Researcher: The target is a tetratricopeptide repeat-containing protein from an unclassified Luteibacter, possibly just one domain, and the binder is a nanobody.

Target: MSTEPFVIDALRAISHDTIALVRLFEAGNYEDAAHCARRIVTLAHDARLMRVWSAAIVVQTTLARDDRAMPHPVDAGVVGLVEEVERASAALDSDSPGDDGPSPLHRESDLHITSF

Starting nanobody: QVQLQESGGGLVAAGGSLRLSCAASGNIFLIVEMGWYRQAPGKERELVASIDPDGITNYADSVKGRFTISRDNAKNTVYLAMASLKPEDTAVYYCAARSLRGYLFSPGGLGGMDYWGQGTQVTVSS

Predicted complex (target, then binder):
């Protein structure tokens, strides 16, 4: 399927940036973490991974606040982003054998929820 | 979930070489570290070598200069090239992986590894 390599490459890049974001956030380097979030927003939008895109926007918004201390190293927005990236990746890996092929509209933006 | 399958273990004479392989499958995109641990009879499981997604490696002092960890991202496979093997290298070698979720929620266990292979026996005869 022609979209598989594009989405797989996008998820690989998003995953790399998500890992980097978490490490930078844990280290308190919120400026560089925000750069990671911005890249994830762009990559997810272009790949039509809209739940990942939405979760990355939440993280980007959280990191746009002033520099007062975050309440906890494990931020709810960051956890949500990790969960949505995992969900999108699992949708690629858990492909049902053969019977879901009639999804003629391969929506690149929404791997885990009902179409909208 | 992530599944890890080791191969390449066996019997080898001291001074010899072996190459272990670990193929990863499943939801592998958020794996933040893979590595090799070993456990000799009656001893605790110990880190041998690890590699992160950026290719940064870490080695136990006892294997530095003799063992090399590497990764083939296209095959989702991690290798341990073992040279100049000694009888004290005899152990069951386990492939292990650490996920980003496990990293976030780790209780502080050993290396934070969440997935383990079944192990492969390496026996070095004198």
């Amino acid at each position: 399927m022609s979209t598989e390599p594009f989405v797989i490459d996008a998820l690989r890049a998003i995953s790399h940036d998500t890992i980097a974001l978490v490490r930078l956030f844990e280290a308190g380097n919120y400026e560089d973490a925000a750069h990671c979030a911005r890249r994830i927003v762009t990559l997810a939008h272009d790949a039509r991974l809209m739940r990942v895109w939405s979760a990355a926007i939440v993280v980007q918004t959280t990191l746009a606040r002033d520099d007062r201390a975050m309440p906890h190293p494990v931020d709810a927005g960051v956890v949500g982003l990790v969960e949505e990236v995992e969900r999108a990746s699992a949708a690629l890996d858990s492909d049902s054998p053969g019977d879901d092929g009639p999804s003629p509209l391969h929506r690149e933006s929404d791997l885990h929820i009902t179409s909208f | 979930q992530v599944q890890l399958q080791e191969s390449g273990g066996g019997l080898v004479a001291a001074g010899g070489s072996l190459r272990l392989s670990c193929a990863a499958s499943g939801n592998i995109f958020l794996i933040v570290e893979m590595g090799w641990y070993r456990q000799a009879p009656g001893k605790e499981r110990e880190l041998v070598a690890s590699i992160d997604p950026d290719g940064i490696t870490n080695y136990a002092d006892s294997v530095k200069g003799r063992f090399t960890i590497s990764r083939d991202n296209a095959k989702n496979t991690v290798y341990l090239a073992m040279a100049s093997l000694k009888p004290e290298d005899t152990a069951v070698y386990y492939c292990a992986a650490r996920s980003l979720r496990g990293y976030l929620f780790s209780p502080g266990g050993l290396g934070g590894m969440d997935y383990w292979g079944q192990g492969t026996q390496v026996t070095v005869s004198s």

Where do they meet?

Modeller: On a mostly helical site, where target I19, V22, V79, V82 and V85 form a hydrophobic patch bordered by R23, E26, E83 and E86. Numbering is sequential along each chain, with no antibody scheme. Every structure and outcome here is computed, and none is measured.

Researcher: What is the expected outcome of F29->L/D54->T in the nanobody?

Modeller: Probably unchanged binding, so the starting design remains the parent, the best so far. In CDR1, leucine keeps phenylalanine's contact with target S89 and trades R12 for L11. In CDR2, threonine gives up a salt bridge to target R23, which appears dispensable.

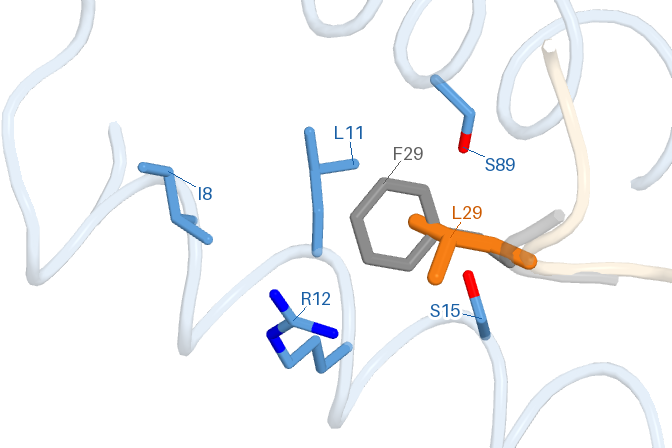
F29->L near target L11, R12 and S89, with the old side chain gray, the new orange and target residues blue. The close-ups each come from a single predicted structure, whose polar contacts are dashed; a bond that most other predictions lack is treated as absent in the text.

Researcher: Does L30->N/L100->M gain or lose affinity?

Modeller: It loses predicted affinity. CDR1's L30 rests against target S15, I19, V85 and E86, whereas asparagine only grazes E86 and S89. In CDR3, methionine reaches target S15, V85 and E86 but leaves V22, and the pose shifts. Lost hydrophobic packing is a plausible cause.

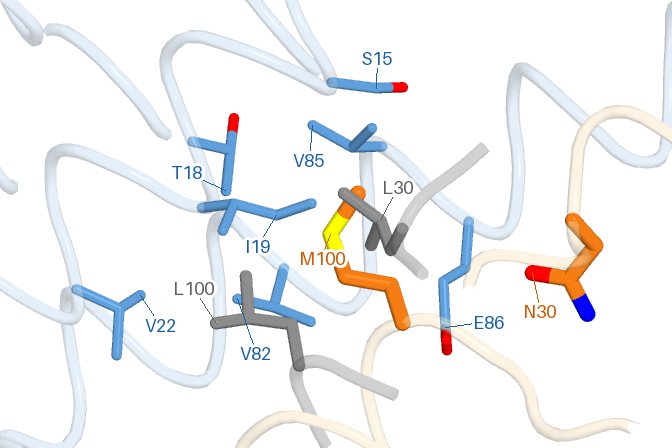
L30->N/L100->M among target I19, V22, V85 and E86.

Researcher: Does P53->F/L100->W make a better binder?

Modeller: No, a far worse one is predicted, with no reliable placement on the target. In the parent, P53 only brushes target R23, while L100 nestles among T18, I19, V22 and V82. Tryptophan may be too bulky there, though either change could be responsible.

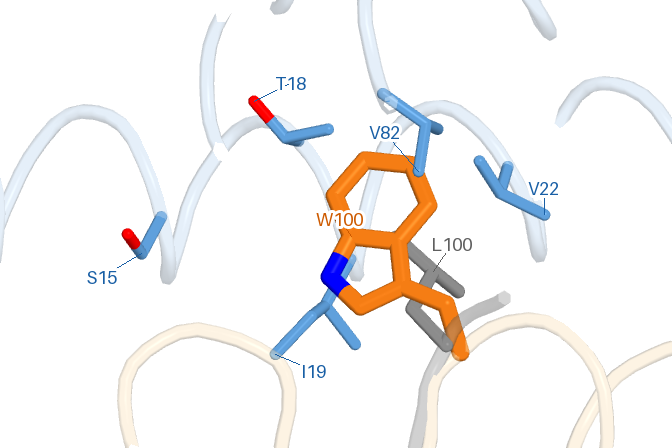
L100->W laid onto the parent's pose, beside target T18, I19, V22 and V82.

Researcher: Should I expect L30->I/Y103->D to leave binding intact?

Modeller: Expect it to become much worse. The new contacts are uncertain because no convincing pose emerges. CDR3's Y103 lies against target V22 and hydrogen-bonds to E26, which aspartate might repel. Isoleucine's branching may also fit poorly at binder position 30.

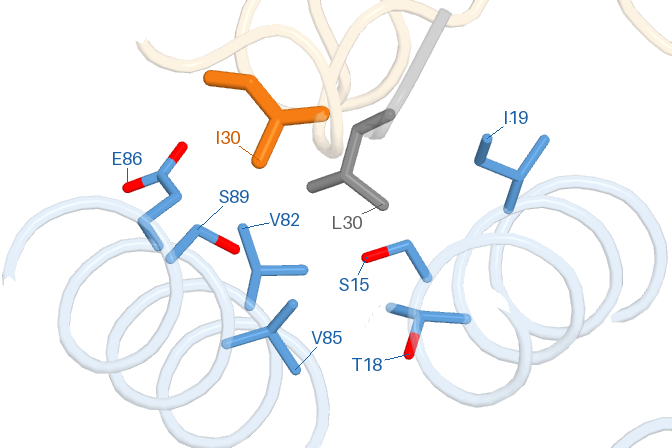
L30->I near target S15, I19, V85 and E86.

Researcher: What happens to binding with P53->D/R101->L?

Modeller: Predicted binding increases, and this becomes the parent. The pose shifts, and binder D53 takes over D54's salt bridge to target R23. In CDR3, R101 gives up salt bridges to target E83 and E86, while leucine meets V82 and E83. Covering hydrophobic V82 may outweigh those exposed charge pairs, but neither change is isolated.

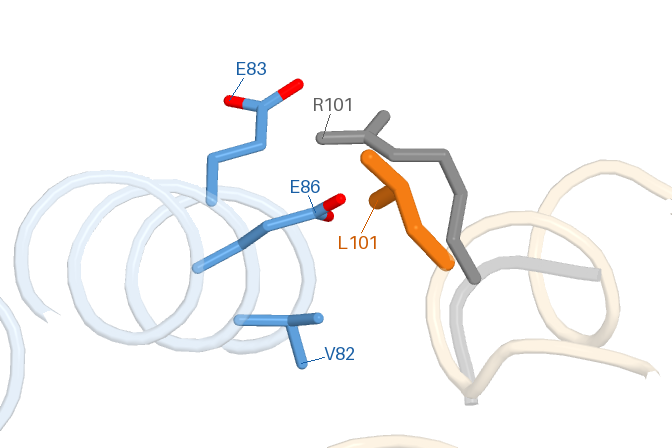
R101->L beside target V82, E83 and E86.

Researcher: What would you expect L104->V/F105->R to do to binding strength?

Modeller: Probably strengthen it, so both CDR3 changes carry forward. Valine keeps leucine's contacts with target V22 and V82 and adds V79, which binder F105 previously touched. Arginine forms a salt bridge with target E83. Together they seem to keep the patch covered while pairing with its acidic edge.

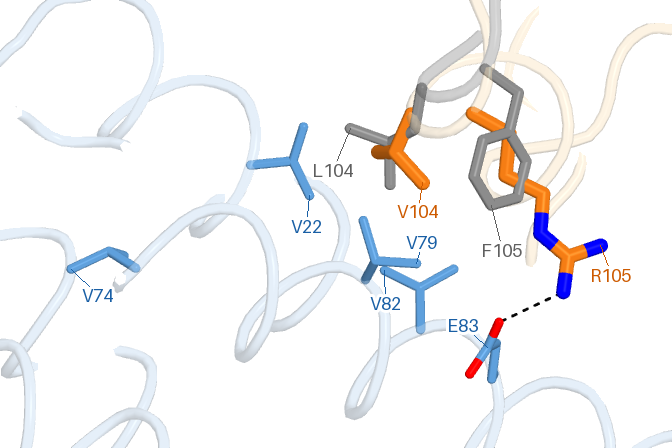
L104->V/F105->R with target V22, V79, V82 and E83.

Researcher: What outcome is expected for G26->M/V104->G?

Modeller: Probably greatly diminished binding. Glycine has no side chain to replace valine against target V22, V79 and V82. The pose shifts, and binder L30 loses target I19 and E86. Binder position 26 hardly touches the target either way, so the missing valine is the likelier cause.

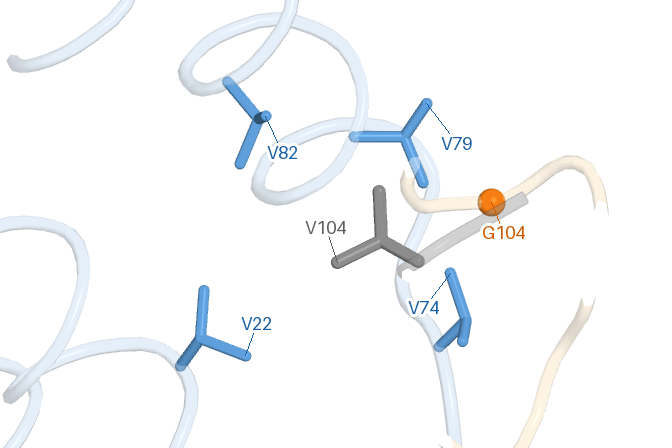
V104->G near target V22, V74, V79 and V82.

Researcher: Tell me whether L30->N/V104->I gains or loses affinity.

Modeller: It loses much of its predicted affinity. Isoleucine retains valine's partners, but asparagine replaces L30's packing with hydrogen bonds to target S15 and E86 in a shifted pose. Those bonds apparently cannot make up for uncovering I19 and V85.

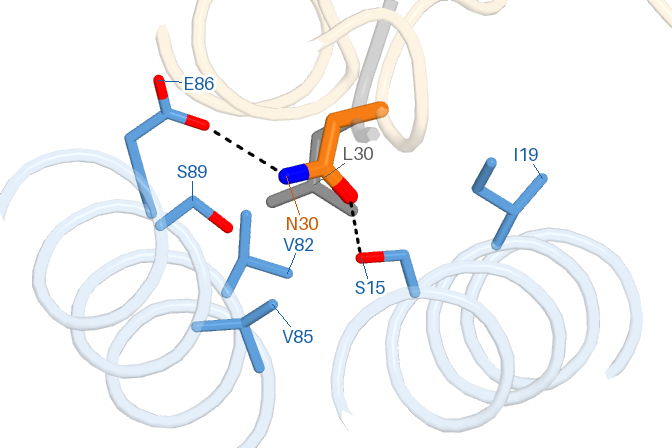
L30->N among target S15, I19, V85 and E86.

Researcher: Is L30->H/Y103->I a better binder?

Modeller: No, it is modelled as far worse, without a dependable pose to explain why. Histidine brings a polar ring to L30's largely hydrophobic seat, and isoleucine cannot make tyrosine's hydrogen bond to target E26. Either could matter.

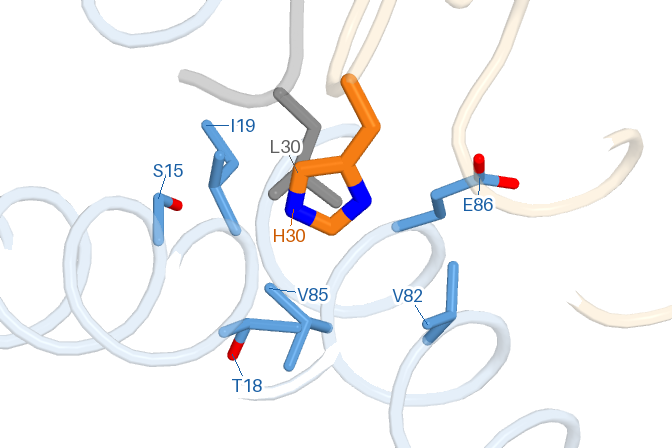
L30->H beside target I19, V82 and V85.

Researcher: Would F29->I/L30->G leave binding intact or change it?

Modeller: Change it, much for the worse in the prediction. Binder position 29 leaves target L11 and R12 for S89 and a backbone hydrogen bond to S15. Glycine holds none of L30's contacts, probably leaving a gap over target I19 and V85.

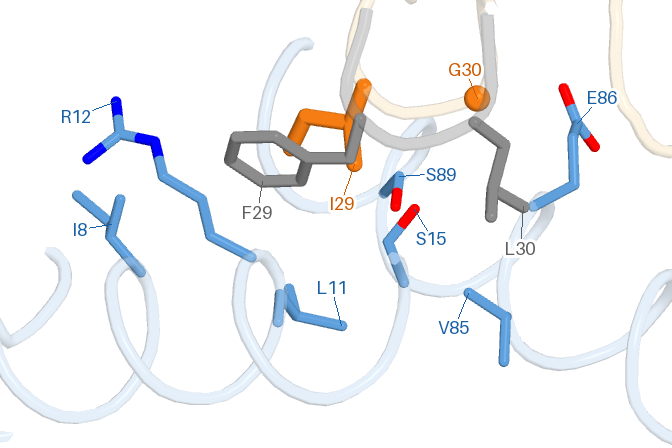
F29->I/L30->G near target L11, R12, S15, V85 and S89.

Researcher: If I introduce L100->V/Y115->A, what happens?

Modeller: Computed binding decreases sharply. The shorter valine keeps target I19 and V22 but loses T18 and V82, and the pose shifts. Binder Y115 only skims target E86, and alanine makes no lasting contact. Lost reach at position 100 is plausible, although Y115 might also support CDR3.

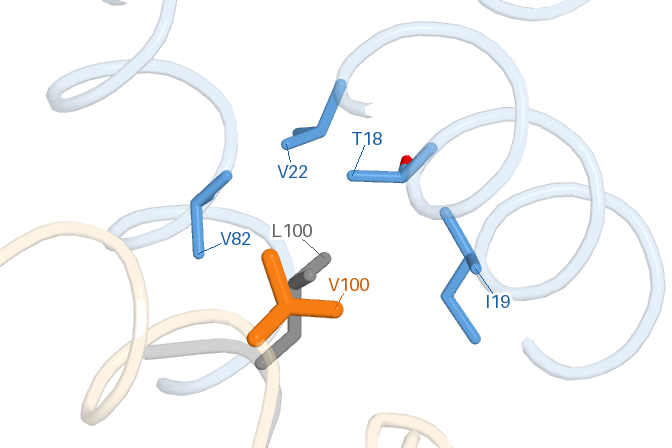
L100->V among target T18, I19, V22 and V82.

Researcher: What, if anything, should F29->L/D53->N do to binding?

Modeller: Probably nothing much, so the parent stays. Leucine keeps target L11 and loses R12. Asparagine gives up the salt bridge to target R23 and just brushes I19. Although the pose shifts, neither the aromatic ring nor this charge pair looks essential.

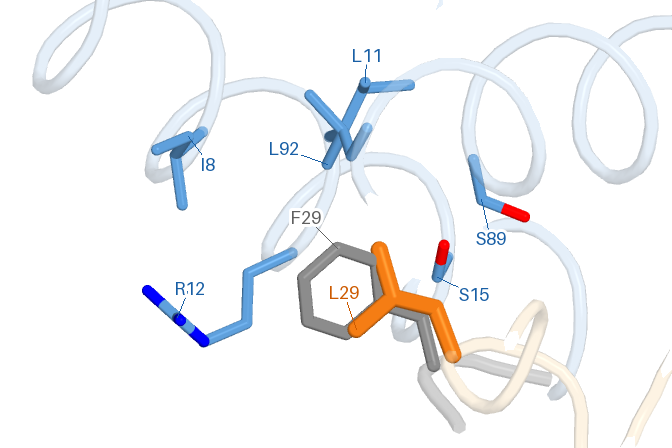
F29->L beside target L11, R12, S89 and L92.

Researcher: What is the expected result of N27->G/V104->H?

Modeller: Probably much weaker binding. In CDR1, glycine swaps packing against target S89, A90 and D93 for a backbone hydrogen bond to D93. Histidine leaves the target's valines to hydrogen-bond with E26 and D75, and the pose moves. Polar bonds again seem a poor exchange for covering the patch.

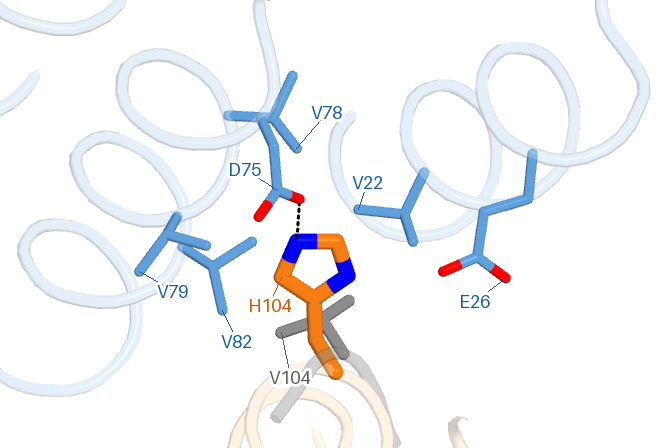
V104->H with target V22, E26, D75 and V79.

Researcher: Does V32->I/Y103->R gain affinity or lose it?

Modeller: It gains predicted affinity and becomes the parent. In CDR1, isoleucine touches target I19 as valine does. Arginine gives up tyrosine's contact with target V22 but turns the E26 hydrogen bond into a salt bridge. Binder N27, F29 and L101 also gain contacts. Charge pairing may help, though the two changes cannot be separated.

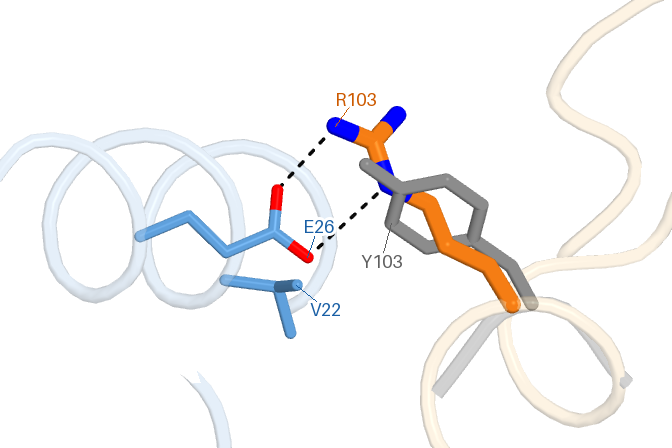
Y103->R beside target V22 and E26.

Researcher: Does N27->R/R105->M improve the binder?

Modeller: No, it is predicted to be far worse. Arginine replaces N27's hydrogen bonds to target E86, including one to its backbone, with a salt bridge. Methionine loses the bridge to target E83, and binder F29 loses R12, S15 and S89. The new charge pair apparently cannot cover these losses.

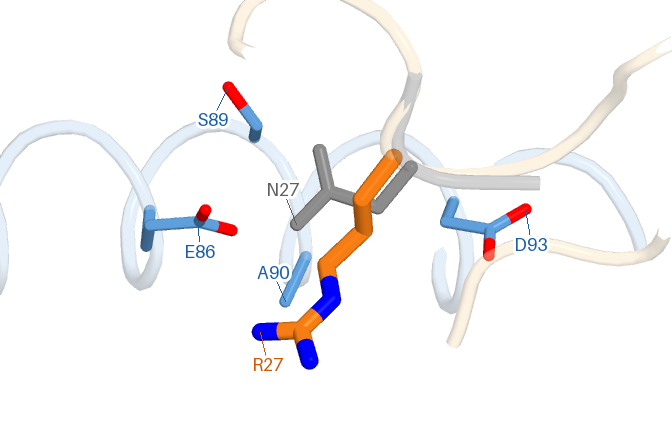
N27->R near target E86, S89, A90 and D93.

Researcher: Should I expect F29->Y/V104->W to alter binding?

Modeller: Yes, expect a large turn for the worse. Tyrosine keeps target L11, R12 and S89 but loses S15 and L92. Tryptophan still covers target V22, V79 and V82, yet binder R105 loses its bridge to E83. The bulky ring may displace that neighbour.

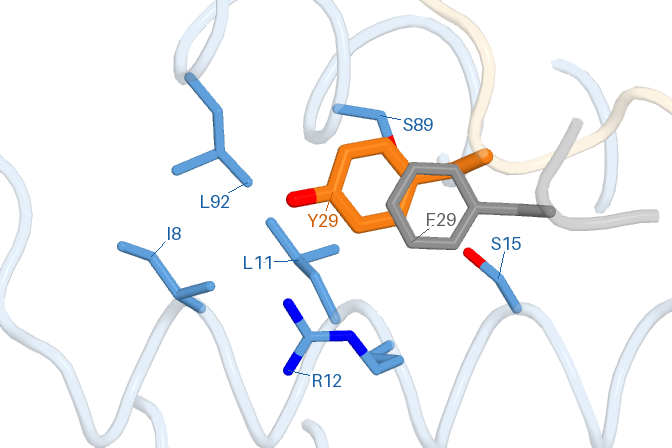
F29->Y among target L11, R12, S15, S89 and L92.

Researcher: Which design is best overall?

Modeller: The one carrying V32->I/P53->D/R101->L/Y103->R/L104->V/F105->R. It is predicted to bind far better than the start, with a confidently modelled interface.

Its sequence: QVQLQESGGGLVAAGGSLRLSCAASGNIFLIIEMGWYRQAPGKERELVASIDDDGITNYADSVKGRFTISRDNAKNTVYLAMASLKPEDTAVYYCAARSLLGRVRSPGGLGGMDYWGQGTQVTVSS

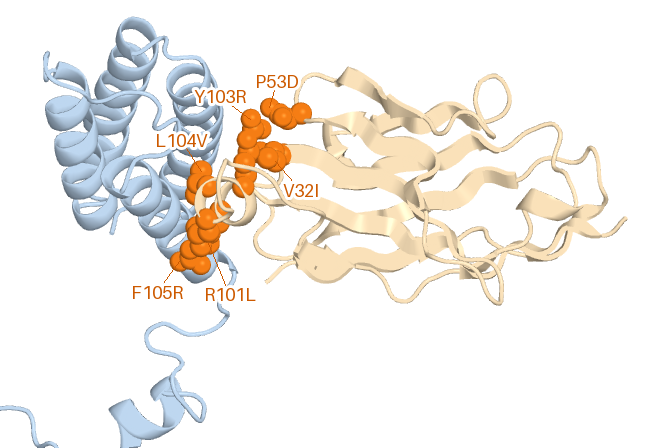
The whole final complex, with the target pale blue, the binder pale orange and side chains that differ from the start as orange spheres.

Researcher: What does this target want from a binder?

Modeller: The predictions favor medium-sized aliphatic side chains over its hydrophobic patch: binder L30 on target I19 and V85, L100 on I19, V22 and V82, and V104 on V22, V74, V79 and V82. Binder I32 and L101 extend that cover.

Around the rim they favor complementary charges, with binder R103 facing target E26 and R105 facing E83, alongside N27's hydrogen bonds to E86. Binder D53 and D54 both pair with target R23 in the final model, but appear less important, and position 29 accepts phenylalanine or leucine.

They disfavor replacing binder L30 or L100, even with similar residues, putting glycine, histidine or tryptophan at 104, and removing the partners of target E26 or E83 when nothing compensates. Because the changes come in pairs, each of these preferences is an inference.